Engineer: The binder covers a surface of strands and loops, with tryptophans amid polar and charged side chains and a short helix at one edge. It belongs to a Streptomyces SUKH superfamily protein, possibly a single domain of it.

Target sequence: MTTIDELWTDRRLPVRDALHFPGDGGSYDVVRDPYVLGCLGVREAFDAPKVIAEDPEWLTTLMPLEEVPLEDGGFLWGGEGSWGSEGFFARVGADDSLRWVVFFTDSNPFEDPIDLSDGYATFRSSADLSFIVDIEDPRRPVRSPRPRGQTPSA

Starting binder, a 69-residue minibinder: MLTPEQQAARDEFDRVMAELRAASLEVREVFRRTGQNPVNPDRSDPVIKRHKALDDELAAVARRIRELQ

Analyst: Two binder helices and the loop between them make the contacts. Every structure and outcome here is computed by structure prediction, and no binding has been measured.

Engineer: The first trial is M1P+R28K. Binder Met1 has no lasting target contact, and Arg28 grazes the target's Gly84 and Ser85. What happens?

Analyst: The pair is predicted to be neutral, so the starting design remains the parent sequence, our running best. Neither new residue holds a contact, and Arg28's light touch seems dispensable.

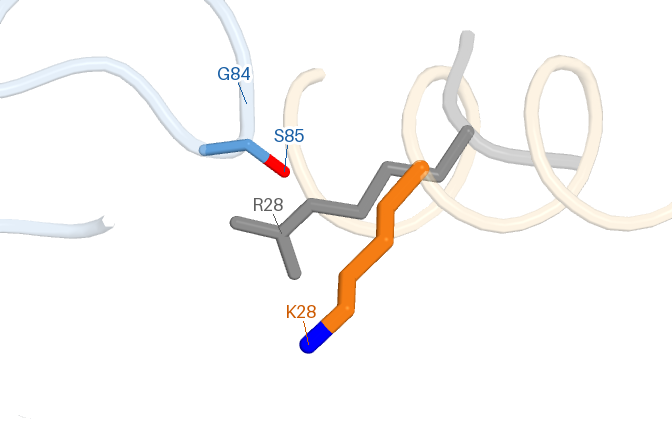
R28K near target Gly84 and Ser85, with the old side chain gray, the new one orange and target residues blue. These views use one predicted model apiece and draw its polar contacts as dashes; the description keeps to bonds found in a majority of the models.

Engineer: What about R28K+P38A+R50H? Besides Arg28, that changes loop residue Pro38, which brushes target Val15 and Trp58, and Arg50, which makes no contact.

Analyst: The modelled interaction gets stronger, and all three edits enter the parent sequence. Ala38 rests against target Trp83 and hydrogen-bonds through its backbone to Trp58. Lys28 meets target Gly84, Lys52 gains contact with Trp58, and His50 touches nothing. Replacing proline frees a backbone NH, which may help, but no edit is isolated.

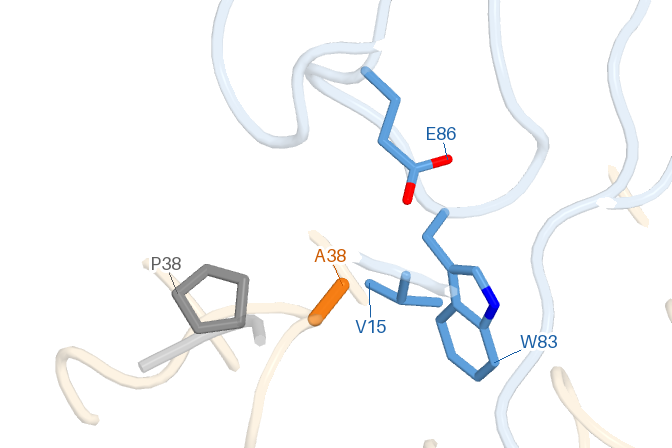
P38A with target Val15, Trp83 and Glu86.

Engineer: Next is R43V+K52R. The binder's Arg43 forms a salt bridge with the target's Asp55 and lies against Trp58. Its Lys52 pairs with target Glu57 and leans on Trp58 and Trp83.

Analyst: That is a large predicted loss, with no reliable placement of the binder. Valine cannot supply arginine's reach or charge, though the bulkier head of Arg52 could also be responsible.

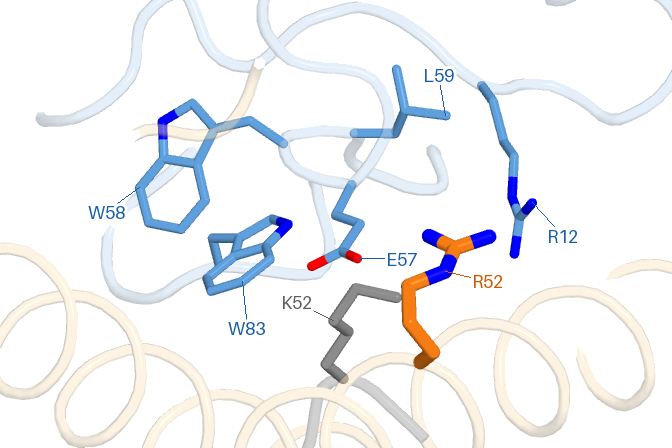
K52R with target Arg12, Glu57, Trp58, Leu59 and Trp83.

Engineer: And R21L+R43I+R63G? These binder arginines pair with target Glu80, Asp55 and Asp10, respectively.

Analyst: Predicted affinity is much lower, and the binding geometry becomes uncertain. Stripping away charges that complement an acidic surface is a plausible cause, and glycine may also loosen the second helix.

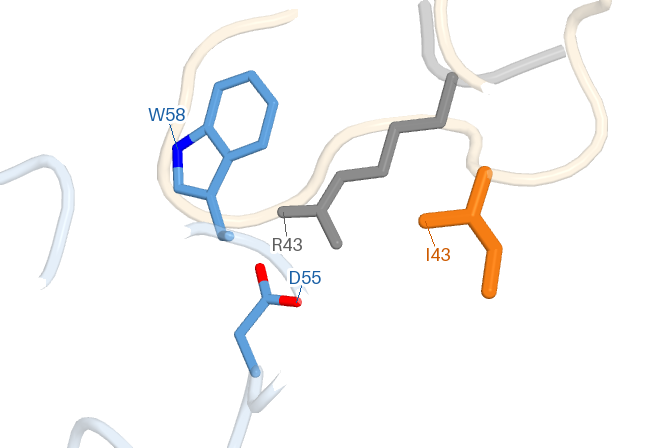
R43I with target Asp55 and Trp58.

Engineer: How does M17F fare? Met17, on the binder's first helix, sits against target Met63.

Analyst: It is expected to hurt. Phe17 still touches Met63, so the contacts don't explain the result. A rigid ring may fit less comfortably than flexible methionine.

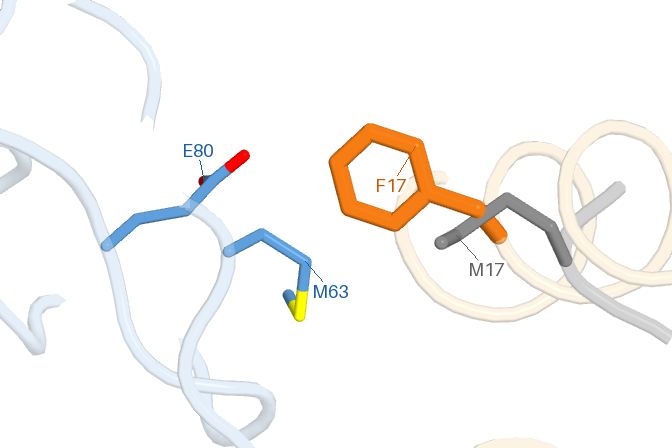
M17F with target Met63 and Glu80.

Engineer: Then A59G, where the second helix's Ala59 lies against target Arg12?

Analyst: The modelled interaction gets far weaker, leaving no dependable binding arrangement. Alanine's methyl probably both fits snugly against Arg12 and steadies the helix, and glycine offers neither.

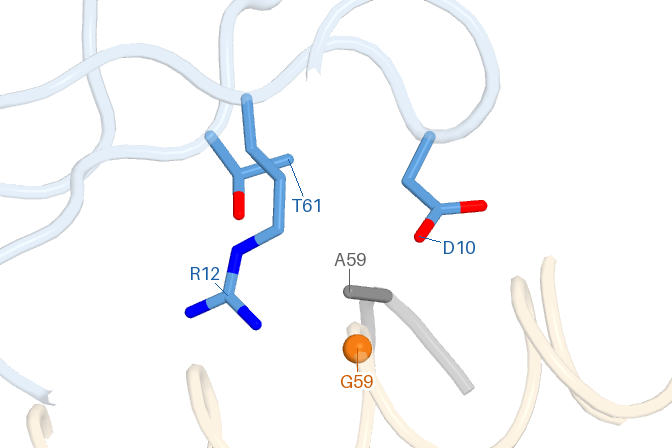
A59G with target Asp10, Arg12 and Thr61.

Engineer: K52A shortens the binder lysine that spans target Glu57, Trp58 and Trp83. What follows?

Analyst: A predicted loss. Ala52 only skims Glu57, and the salt bridge goes. Binder Ala38 and Ile48 also leave Trp83, and Val39 leaves target Thr105, although new contacts form elsewhere. Lysine's long hydrocarbon stem and charged tip seem well suited to tryptophans beside an acid.

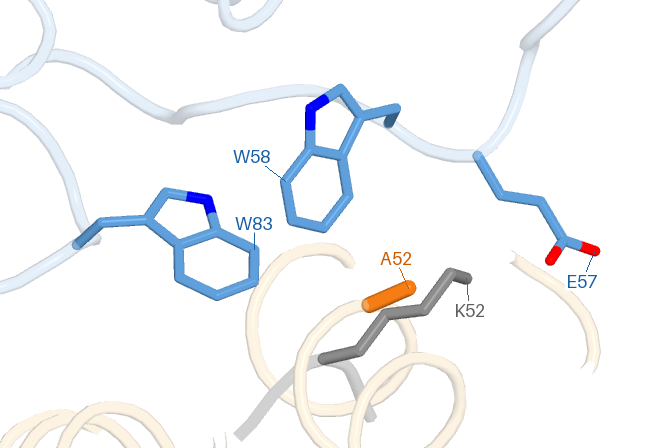
K52A with target Glu57, Trp58 and Trp83.

Engineer: Consider R21H+R43A+D56L. Binder Arg21 pairs with target Glu80, and Arg43 with target Asp55 beside Trp58. Binder Asp56 pairs with target Arg12, close to the like-charged Glu57.

Analyst: This is predicted to be strongly deleterious, and the binder's position is unresolved. Lost charge pairing probably outweighs any relief near Glu57. Every Arg43 replacement so far accompanies a large predicted loss, but always alongside other edits.

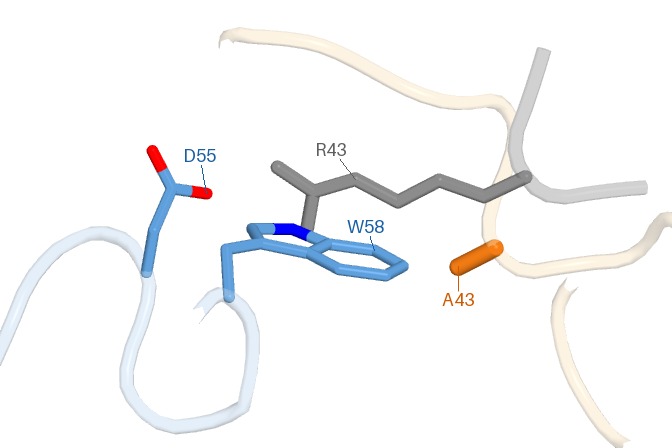
R43A with target Asp55 and Trp58.

Engineer: What of V39A+I48M+A59S? In the binder, Val39 touches target Thr105, Ile48 touches Trp58 and Trp83, and Ala59 touches Arg12.

Analyst: Predicted affinity falls sharply, and no trustworthy complex emerges. Serine may suit position 59 poorly, as glycine does, but the reshaped hydrophobic contacts at 39 and 48 could matter just as much.

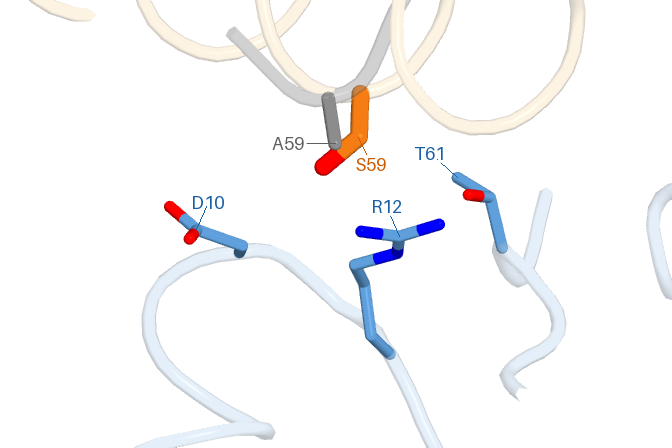
A59S with target Asp10, Arg12 and Thr61.

Engineer: Now A62L. Ala62, on the binder's second helix, has no persistent target contact.

Analyst: This edit is predicted to be beneficial and joins the parent sequence. Leu62 only grazes target Thr61, but binder Leu58 now rests on that threonine, and binder Asp55 gains a hydrogen bond to its backbone. The larger side chain may help seat the helix against the target's strand.

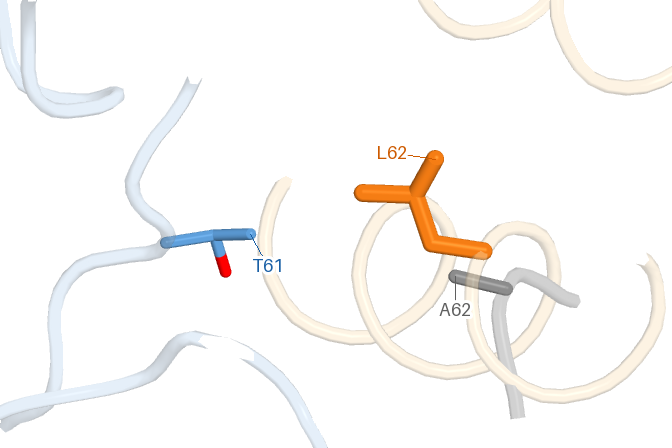
A62L with target Thr61.

Engineer: What do the predictions say for M1P+A23S? Neither Met1 nor Ala23 of the binder engages the target.

Analyst: They show a gain, and both edits are carried forward. Pro1 and Ser23 make no lasting contact either, and binder Val27 loses its contact with target Trp83, so the interface offers no explanation.

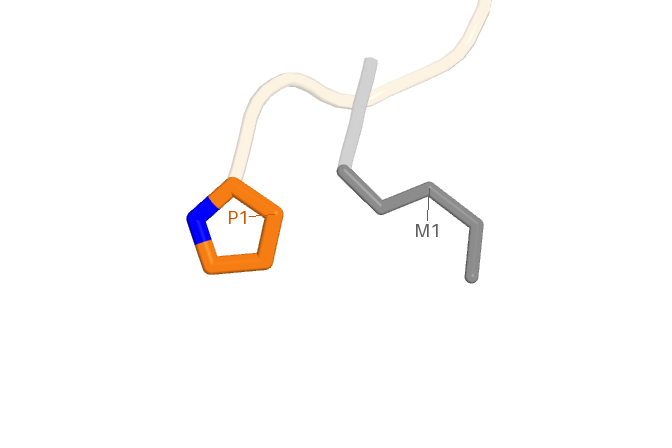
M1P, with no target residue near enough to be drawn.

Engineer: Take D55G. The binder's own Asp55 forms a salt bridge with target Arg12 and hydrogen-bonds to Ser82 and Thr61, including the latter's backbone.

Analyst: It is expected to hurt badly. Gly55 hardly reaches Arg12 or Thr61, and binder Leu58 comes away from target Thr61 and Met63. Removing the side chain erases a polar network that probably holds this helix in place.

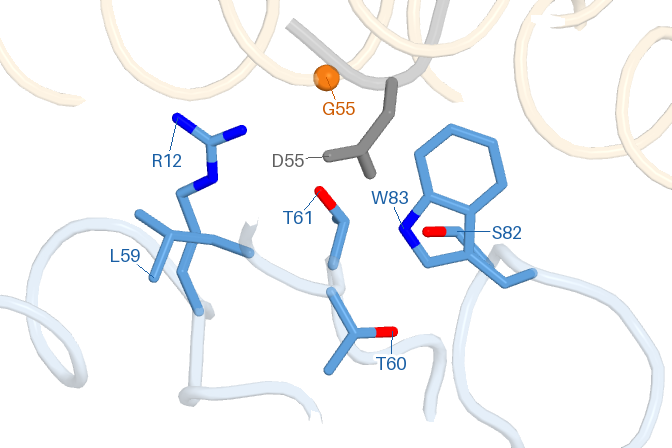
D55G with target Arg12, Leu59, Thr60, Thr61, Ser82 and Trp83.

Engineer: And M17F+I48V+D55G? Binder Met17 touches target Met63, Ile48 now touches Trp83, and Asp55 links Arg12, Thr61 and Ser82.

Analyst: The predicted loss is large. Phe17 keeps Met63 and Val48 reaches both Trp58 and Trp83, but Gly55 makes only faint contact. D55G alone produces a loss of this order, so it could account for the result.

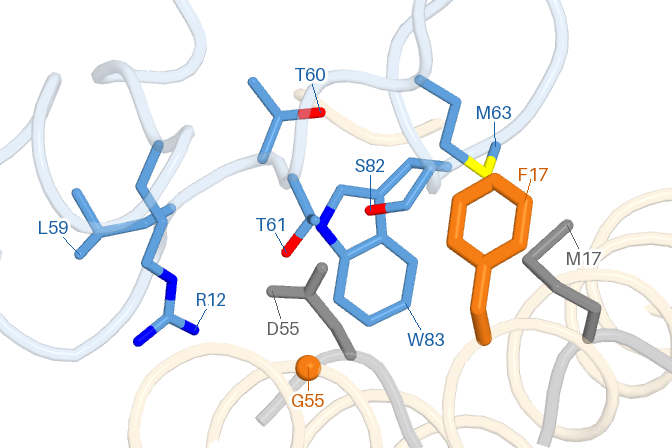
D55G and M17F with target residues including Arg12, Thr61, Met63 and Ser82.

Engineer: Next comes K52I+D55Y+R66M. Binder Lys52 lies along the target tryptophans and bonds to Glu57's backbone, while Asp55 holds its polar network. Binder Arg66 pairs with target Asp10 and bonds to Thr9's backbone, near Arg11.

Analyst: The modelled interaction is much weaker, with no credible docked arrangement. Tyrosine may be too bulky for the aspartate's site, and the other edits remove polar bonding groups too, so the cause can't be pinned down.

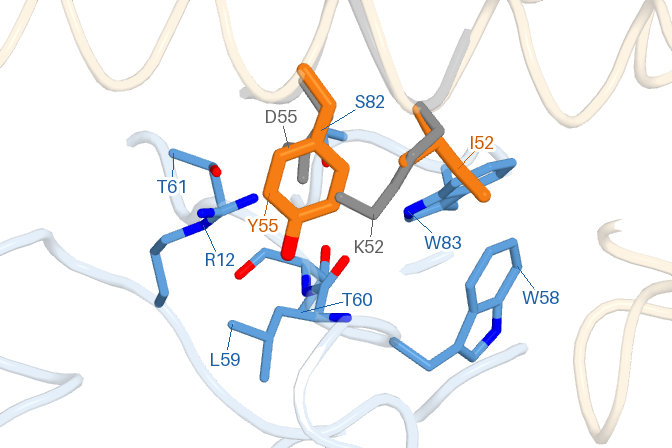
D55Y and K52I, overlaid on the parent sequence's pose, with target residues including Arg12, Trp58, Thr61 and Trp83.

Engineer: How about R21Y+D55S? Binder Arg21 pairs with target Glu80, and binder Asp55 bonds to Arg12, Thr61 and Ser82.

Analyst: Predicted affinity is about unchanged, and the parent sequence stays. Tyr21 holds no target contact, while Ser55 still hydrogen-bonds to Thr61 and Ser82. Binder Lys52 regains its salt bridge with Glu57. The hydrogen bonds at 55 thus seem more important than the charge, and Arg21's salt bridge looks expendable in this combination.

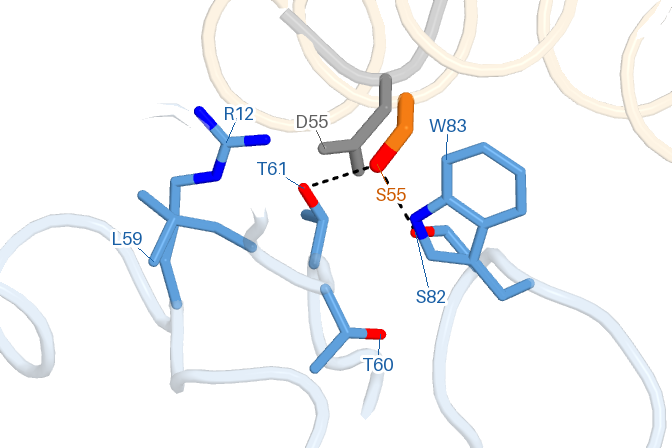
D55S with target Arg12, Leu59, Thr60, Thr61, Ser82 and Trp83.

Engineer: Then E12D+S44G+D55G? Binder Glu12 and Ser44 have no stable target contacts, whereas Asp55 has its bonds to Arg12, Thr61 and Ser82.

Analyst: The combination is predicted to be deleterious. Asp12 and Gly44 stay clear of the target, Gly55 lacks the polar bonds, and binder Leu58 leaves Thr61. The loss is milder than with D55G alone, for reasons the contacts don't make clear.

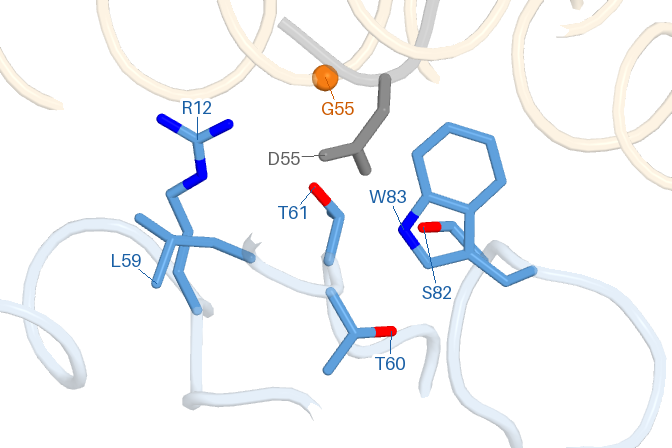
D55G with target Arg12, Leu59, Thr60, Thr61, Ser82 and Trp83.

Engineer: What happens with L20S+A38V+D55Q? Binder Leu20 rests on target Ser82, Ala38 meets Trp58 and Trp83, and Asp55 ties into Arg12, Thr61 and Ser82.

Analyst: Predicted affinity drops a long way. Ser20 loses contact, while Val38 keeps its backbone bond and adds target Val15 and Thr105. Gln55 still bonds to Ser82 and, through its backbone, to Thr61, but loses the salt bridge. Glutamine may be too long here, though either other edit could contribute.

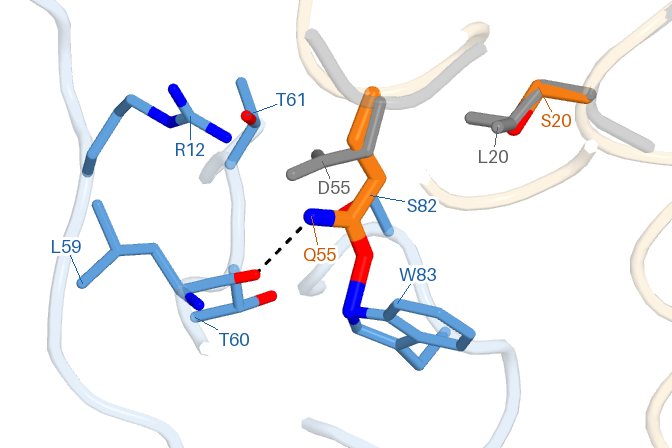
D55Q and L20S with target residues including Arg12, Thr61, Ser82 and Trp83.

Engineer: And M17A, at the binder methionine that lies against target Met63?

Analyst: The modelled interaction weakens, and Ala17 no longer reaches the target. With phenylalanine also unfavorable, the site seems to prefer a long, flexible hydrophobic side chain.

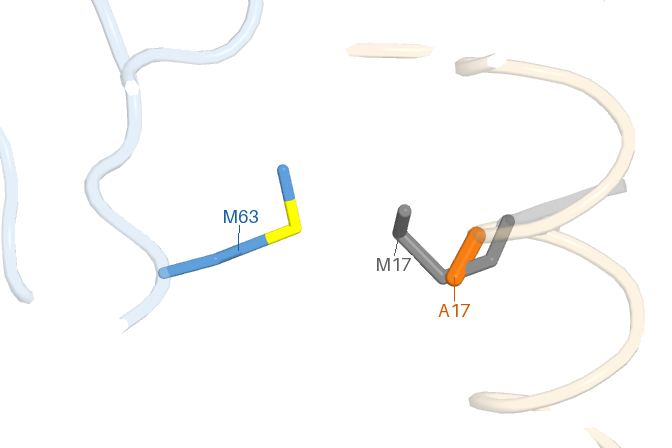
M17A with target Met63.

Engineer: What about M17F+I48V? Binder Met17 contacts target Met63, and Ile48 contacts Trp83.

Analyst: The pair is expected to hurt. Phe17 leaves Met63 and just brushes Glu80, while Val48 touches Trp58 and Trp83. M17F alone gives a predicted loss on an earlier parent sequence, so valine's own effect remains unclear.

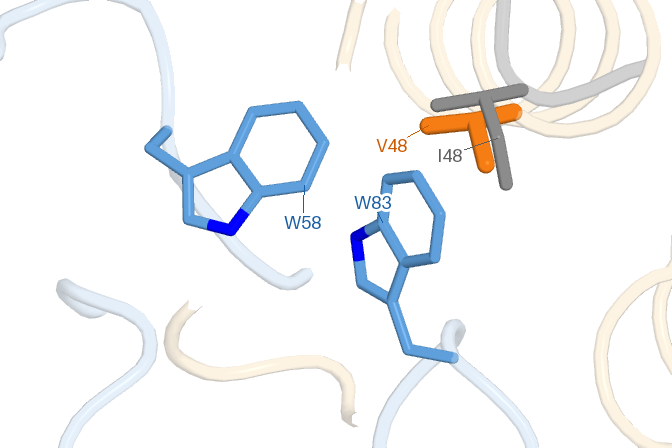
I48V with target Trp58 and Trp83.

Engineer: Which design comes out best overall?

Analyst: The one carrying M1P+A23S+R28K+P38A+R50H+A62L. Its predicted affinity is far higher than the starting design's, and its interface is modelled with confidence.

Final binder: PLTPEQQAARDEFDRVMAELRASSLEVKEVFRRTGQNAVNPDRSDPVIKHHKALDDELAAVLRRIRELQ

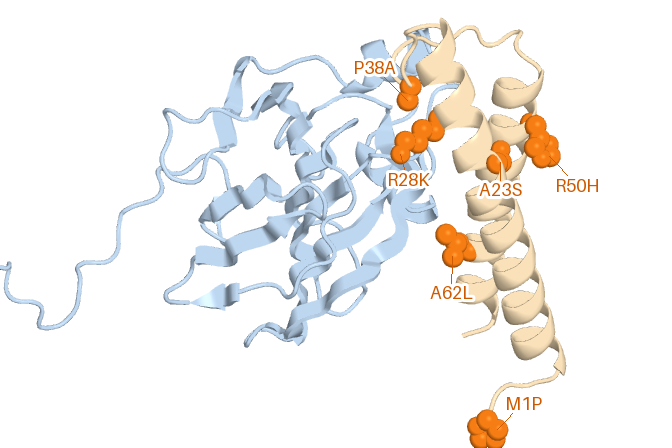
The whole final complex, with the target pale blue, the binder pale orange and side chains that differ from the start as orange spheres.

Engineer: So what does this target want from a binder?

Analyst: On the binder's second helix, the predictions favor a short hydrogen-bonding side chain at 55 for target Thr61 and Ser82: aspartate, or possibly serine. They favor alanine at 59 against Arg12, lysine at 52 along Glu57 and the tryptophans, and leucine at 62 near Thr61. On the first helix, they favor methionine at 17 against Met63.

With less certainty, because the edits come in groups, they favor alanine at loop position 38, with its backbone free to bond to Trp58, and keeping hydrophobic Leu20, Val39 and Ile48. The same goes for the charge pairs: binder Arg43 with target Asp55, binder Asp56 with target Arg12, and binder Arg63 and Arg66 with target Asp10. They disfavor glycine at 55 or 59, alanine at 52, phenylalanine or alanine at 17, and probably long or bulky side chains at 55 and the removal of Arg43.